# A minibinder on the strands of a PaaI family thioesterase

The binder covers a set of β-strands and adjoining loops on a PaaI family thioesterase from a Saprospiraceae bacterium. This surface mixes isoleucine, methionine and phenylalanine side chains with lysines and small polar residues. The binder has 90 residues and meets the target with two helices, a strand and nearby loops.

Target sequence: MEEWSETKANEIISELMLSNDAFSKWLGVRVDLVKESSVEISCNITETMTNGFHVAHGGIVFSLCDSALAFHSNSWGRKALSIETSINHLSPIRVGEKITAKTSIIKVGKSIGNFLIEAYNQDDKKVAIMKGMVFYLGDRWA

Starting binder: MSEELSIDEENVSARAELDEDGNWVVTVEVRLPGGPWFSNRFIVSADIVGPDELEEFARDLVEVGRALVEQFGDDIEALALVFKIRVSAR

Backbone model:
Amino acid sequence: MEEWSETKANEIISELMLSNDAFSKWLGVRVDLVKESSVEISCNITETMTNGFHVAHGGIVFSLCDSALAFHSNSWGRKALSIETSINHLSPIRVGEKITAKTSIIKVGKSIGNFLIEAYNQDDKKVAIMKGMVFYLGDRWA
Amino acid sequence: MSEELSIDEENVSARAELDEDGNWVVTVEVRLPGGPWFSNRFIVSADIVGPDELEEFARDLVEVGRALVEQFGDDIEALALVFKIRVSAR
Repeated sequence: MEEWSETKANEIISELMLSNDAFSKWLGVRVDLVKESSVEISCNITETMTNGFHVAHGGIVFSLCDSALAFHSNSWGRKALSIETSINHLSPIRVGEKITAKTSIIKVGKSIGNFLIEAYNQDDKKVAIMKGMVFYLGDRWA
Repeated sequence: MSEELSIDEENVSARAELDEDGNWVVTVEVRLPGGPWFSNRFIVSADIVGPDELEEFARDLVEVGRALVEQFGDDIEALALVFKIRVSAR
């Protein structure tokens, strides 16, 4: 596995991935922390994100966690493709909340990366947990 | 090419079997010390993980399993959040 660099990771996440990611921009993603051990991103929940029960659609928190997975897994410089993800929804999320997704490493190997992503609201209440596995492609980010 | 690969250790195993649709059906099982077995099962296309990559993929899955036991060995509830539970009478 290639050595991790904060400068390279920030370039990949900010300049190569997020800047070209219309979906994450629509979601209002902000990058709060970039470290080898963890990536943290956040967004605010708007009226356009609600379902018919007046809570945020489950896909919103899934998408935030998925972006966090993508940013962290790709931050070593090799392109990573998600091959399996699973989310548990632990608490409803409402308009006006700020949701932060925080990643942690289970294992980053030669061909796979396995991560845990935890989502918290502004009151530090855990609202979702996602696990994600990626497969490292042969391609690189520059 | 191989239609199946299995690596079995005392507290961790990884298995990949090719199904009729061209997907690897992957099972990773971990056991907490003195505790139950937990498993995660998923599917990945053989077009993504090709036959030449299968053995390294499976070895990395065993390493993932070891990392799970190492990181969560004292916290059954945290481990359950990572895996869908397969209850085993072991």

All structures and binding outcomes here are computed, and none is measured at the bench. Each round makes one or more substitutions in the template, meaning the best design so far.

## Round 1: F57Y

Should the binder carry F57Y, its affinity for the target is predicted to fall. F57, in the binder's first helix, rests against target I83, I112 and F135. The variant cannot be placed reliably, so its contacts are unknown. A plausible reading is that the added hydroxyl is unwelcome among these nonpolar side chains. The starting design remains the template.

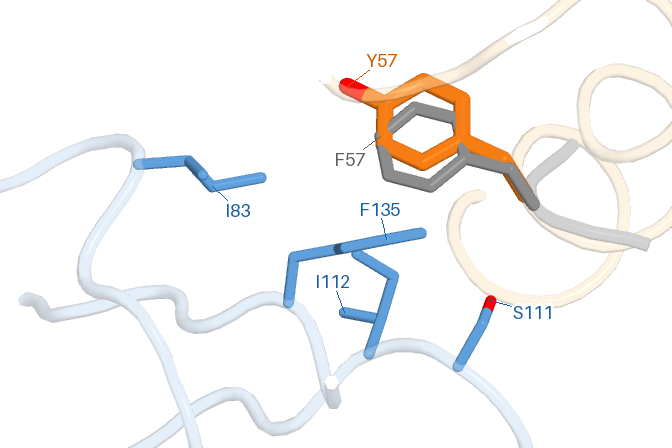
F57Y beside target I83, I112 and F135, with the old side chain in gray, the new one in orange and target residues in blue. These views use one predicted model apiece and draw its polar contacts as dashes; the text follows the consensus of the predictions, so the two can differ.

## Round 2: D60S

The binder with D60S is expected to bind less avidly than the template. D60, in the first helix, lies against target G109 and I112 and hydrogen-bonds to the K110 and S111 backbone and the S111 side chain. The variant yields no trustworthy pose, but a short, neutral serine probably cannot replace a carboxylate in holding this loop. D60 stays.

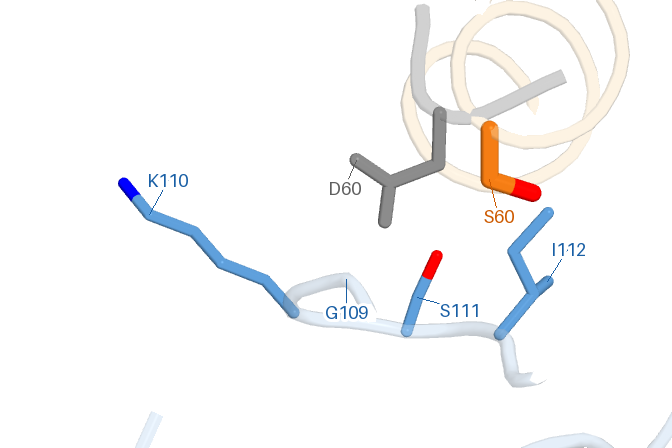
D60S, laid onto the earlier design's pose, near target G109, K110, S111 and I112.

## Round 3: V64F

Variant V64F, modelled against the target, shows a gain in affinity. The first-helix valine touches target K107 and N114, whereas phenylalanine spans I106, N114 and K131. The broad ring likely covers surface that valine cannot reach. Elsewhere, binder E56 gains contact with target S111, and binder Q71 loses its hydrogen bond to the target I105 backbone. V64F is carried forward.

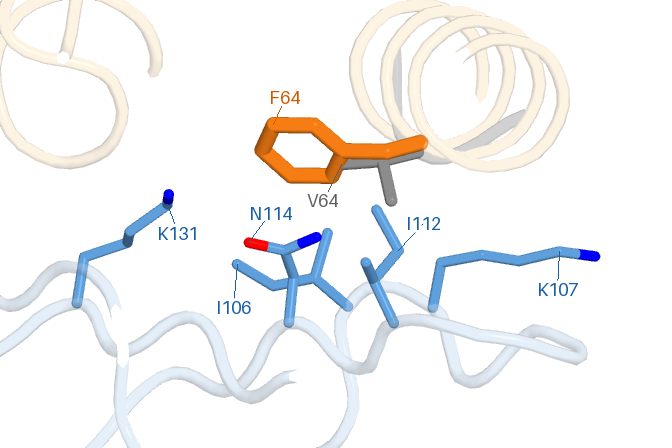
V64F among target I106, K107, N114 and K131.

## Round 4: E63D

Predicted affinity for the E63D variant stays about the same. At this first-helix position either acid only grazes target K107, which may be why length matters little. Binder Q71 picks up contact with target I106 to no clear benefit, and the template keeps E63.

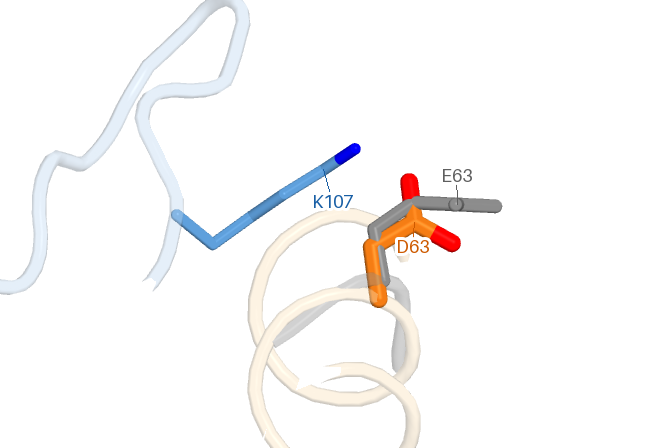
E63D next to target K107.

## Round 5: E53R

Here is the computed call for E53R: binding is up. Both side chains lean from the first helix onto target F135, but arginine also hydrogen-bonds to the Y136 backbone. Its long chain ends in donor groups that suit a backbone carbonyl, which glutamate lacks, and this likely explains the gain. E53R joins the template.

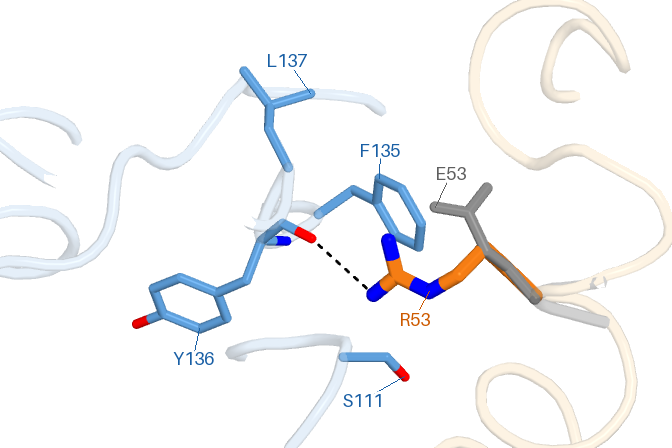
E53R with target S111, F135, Y136 and L137.

## Round 6: E56A/F57Y

By the model's reckoning, E56A/F57Y is a far weaker binder than the template. In the first helix, E56 touches target K110 and S111 and makes a backbone hydrogen bond with S111, while alanine merely brushes S111. Binder Y57 keeps target I112 but loses I83 and F135. Other binder contacts go too: F42 with target E84, and the hydrogen bonds from D60 to target S111 and K84 to target N88. F57Y is already unfavorable in round 1, but the share due to E56A is not isolated. Neither is kept.

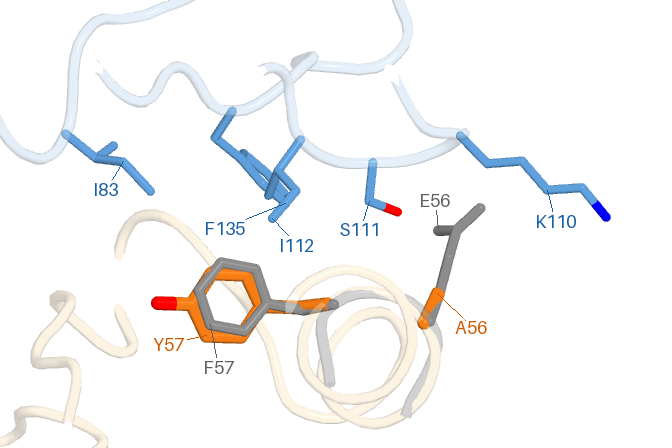
E56A/F57Y against target I83, K110, S111, I112 and F135.

## Round 7: R53A

Should the binder carry R53A, its predicted affinity drops. Alanine still touches target F135 but cannot hydrogen-bond to the Y136 backbone, suggesting that arginine's polar tip matters beyond packing alone. Among other shifts, binder K84 trades its hydrogen bond with target N88 for one with S86. R53 stays.

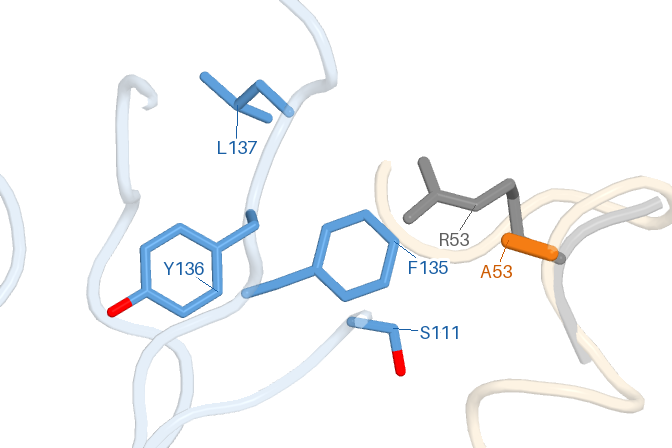
R53A near target F135 and Y136.

## Round 8: F64M

The binder with F64M is expected to hold the target less avidly than the template does. Methionine retains target N114 but gives up I106 and K131, and the losses elsewhere include binder L61's contact with target I112. Hydrophobicity alone seems insufficient here, since a flexible chain covers less than the flat ring. F64 stays.

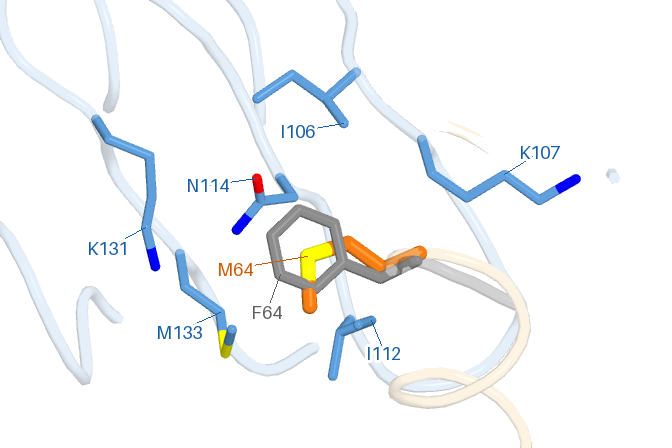
F64M among target I106, I112, N114 and K131.

## Round 9: V49A/L81F

Variant V49A/L81F comes out with a loss in computed affinity. Binder position 49, in a loop, touches target F135 either way, and binder position 81, in the second helix, only skims target N88 either way. Hydrogen bonds around target S111 rearrange, and binder F57 loses target I83. The direct contacts do not explain the result, and neither substitution can be singled out. Both are dropped.

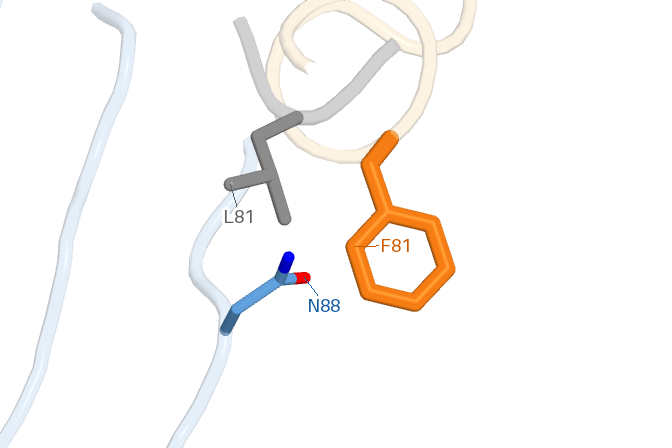
L81F in the binder, beside target N88.

## Round 10: N40L/G50P

Predicted affinity for the N40L/G50P variant goes up. On the binder's fourth strand, N40 faintly touches target K131, and leucine makes no lasting contact. In a binder loop, G50 has no stable partner, and proline just reaches target F135. Binder R53 and E56 gain hydrogen bonds to target S111, replacing those from the D60 side chain and E56 backbone, and binder F64 reaches target M133. Proline may stiffen the loop, or leucine may steady the fold, but their effects are not separated. Both enter the template.

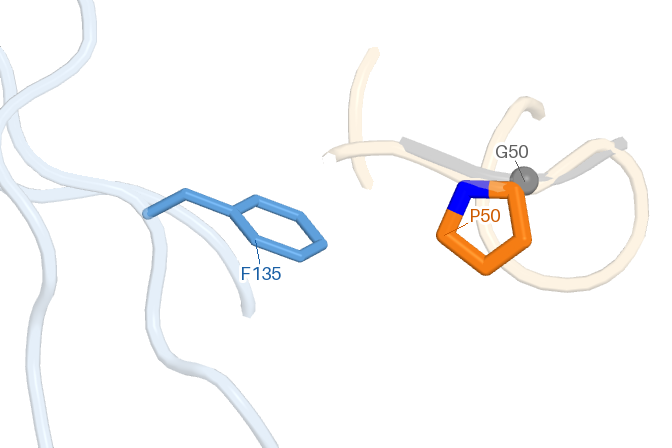
G50P beside target F135.

## Round 11: R53N

The prediction for R53N is that binding is sharply down. Asparagine keeps contact with target F135 but loses arginine's hydrogen bonds to S111 and the Y136 backbone. Binder E56 also loses its bond to target S111, though binder D60 regains one. Asparagine can donate hydrogen bonds but is probably too short to bridge these sites. R53 stays.

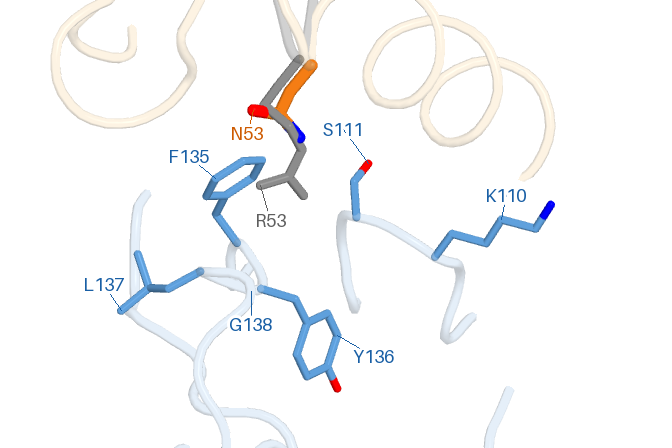
R53N with target S111, F135, Y136 and L137.

## Round 12: F57V

By the model's reckoning, the F57V variant is a stronger binder than the template. Valine keeps target I112 and F135 and lets go of I83. Binder E63 settles against target K107, while binder L61 and F64 lose target I112 and M133, respectively. These contacts do not readily explain a gain. A compact nonpolar residue may let the helix seat better, which would also fit the setback with tyrosine. F57V is carried forward.

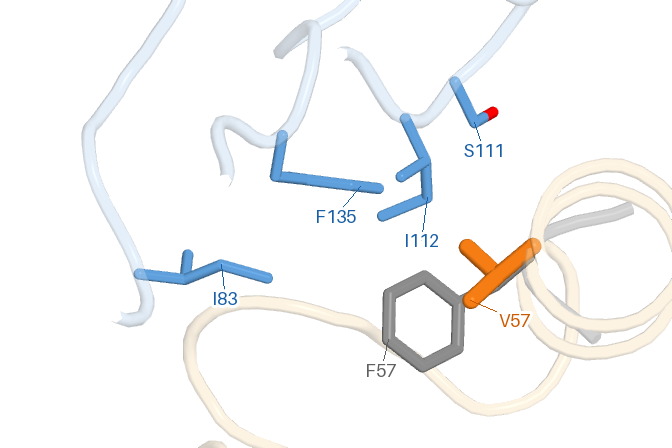
F57V among target I83, I112 and F135.

## Round 13: F64H/F83L

Should the binder carry F64H/F83L, its affinity is predicted to fall steeply. Histidine preserves F64's contacts with target I106 and N114. In the binder's second helix, F83 lies against target I106 and K131, but leucine keeps only I106. Among other changes, binder A67 loses target I106, and binder L81 loses its backbone hydrogen bond with target N88. This round cannot apportion the loss, and neither substitution is kept.

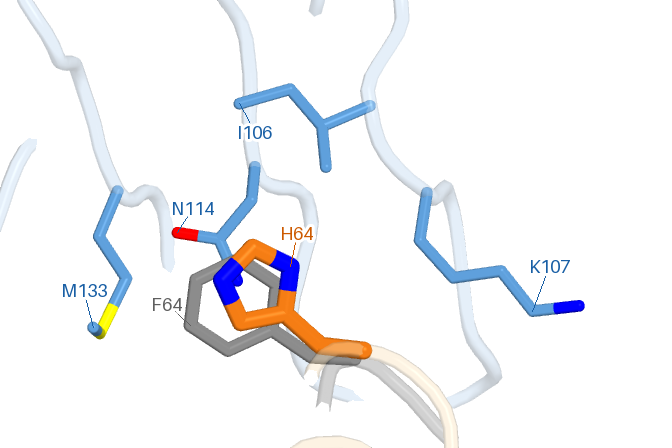
F64H near target I106, K107, N114 and M133.

## Round 14: F83L

The binder with F83L alone is expected to bind far less avidly than the template. This time leucine keeps target K131 and loses I106. Binder F42 also loses target E84, and binder R53 loses a hydrogen bond to the target L137 backbone. In both variants, leucine seems unable to span what the ring covers. F83L suffices for a large loss, leaving the effect of F64H unresolved. F83 stays.

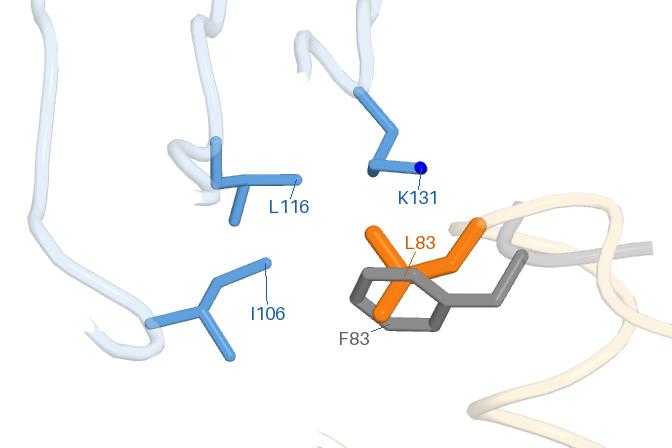
F83L in the binder, with target I106, L116 and K131.

## Round 15: L81I

Variant L81I, modelled against the target, shows a loss in affinity. Binder L81 makes a backbone hydrogen bond with target N88, which dwindles to a light touch with isoleucine. Branching close to the main chain may disturb the geometry that bond needs. A new contact between binder K84 and target S86 does not compensate, and the template is unchanged.

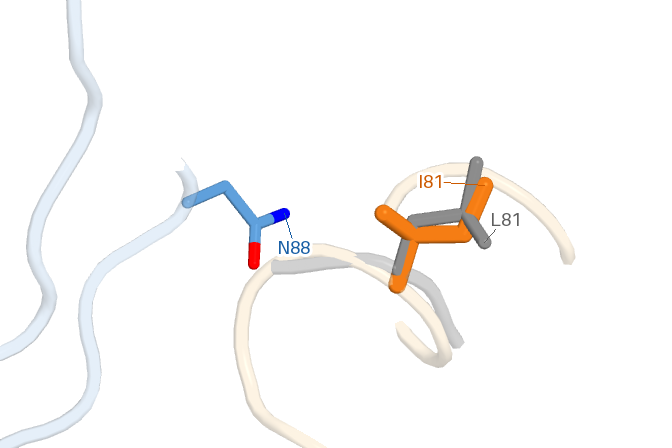
L81I in the binder, beside target N88.

## Round 16: D47R

Predicted affinity for the D47R variant holds roughly steady. Neither side chain in this binder loop makes a sustained contact with the target, so even a charge reversal apparently goes unfelt. The template keeps D47.

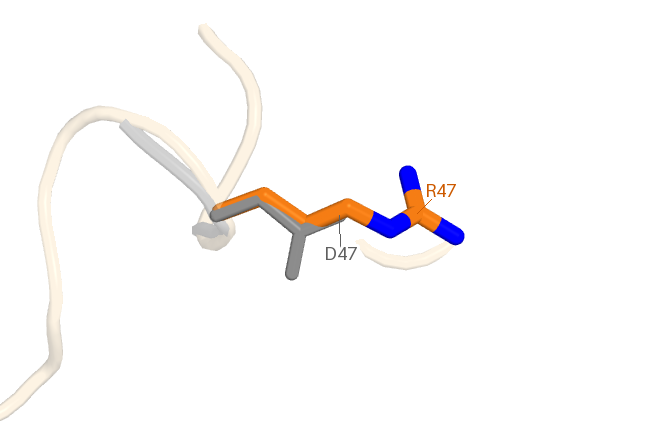
D47R, with no target residue near enough to draw.

## Round 17: E56Y

Here is the computed call for E56Y: binding is down. Glutamate lies along target K110 and S111 and hydrogen-bonds to S111, whereas tyrosine only grazes S111. Binder E63 also loses target K107. A flexible acid probably suits this polar, lysine-bearing loop better than a bulky neutral ring. E56 stays.

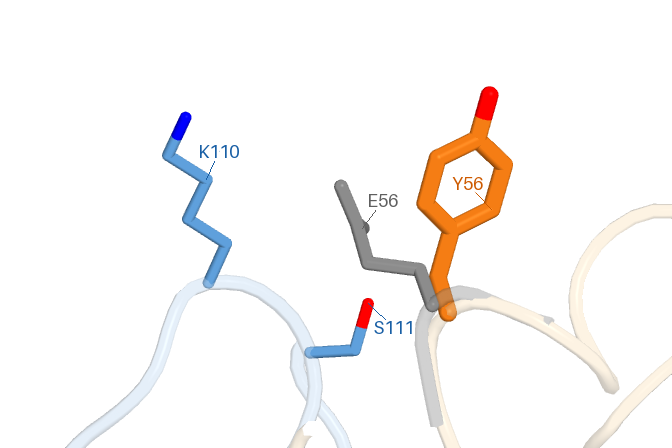
E56Y next to target K110 and S111.

## What this target wants from a binder

The best design comes from round 12. It carries N40L/G50P/E53R/F57V/V64F, is predicted to bind far better than the starting design, and has a confidently modelled interface.

Final binder: MSEELSIDEENVSARAELDEDGNWVVTVEVRLPGGPWFSLRFIVSADIVPPDRLEEVARDLVEFGRALVEQFGDDIEALALVFKIRVSAR

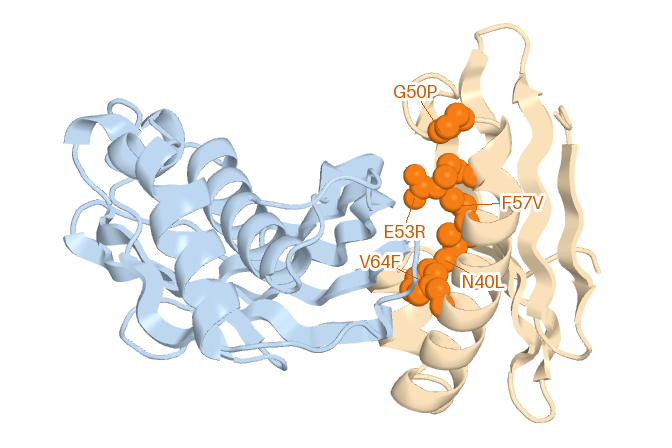
The final complex, with the target in pale blue, the binder in pale orange and the side chains that differ from the start as orange spheres.

The predictions favor broad aromatic side chains around target I106. Binder F64 bridges it with target N114, and binder F83 with target K131. Valine or methionine at 64 fares worse, and leucine at 83 much worse. Against target I112 and F135 the preference differs: binder position 57 does best with compact valine, and tyrosine is best avoided.

At the polar edge, the predictions favor side chains with the reach and geometry to hydrogen-bond, often to the target's backbone. Binder D60 holds the backbone of target K110 through I112, binder E56 bonds to target S111, and binder R53 links target S111 with the Y136 and L137 backbone. Serine at 60, tyrosine at 56, and alanine or asparagine at 53 all lower predicted affinity.

Around these positions, binder L81 and K84 hydrogen-bond with target N88, with leucine favored over isoleucine at 81. Binder F42, V44 and L61 add packing on the target's strands, though no alternatives are tested. Binder L40 and P50 are favored as a pair, perhaps indirectly, while the substitutions tried at binder positions 47 and 63 make little predicted difference.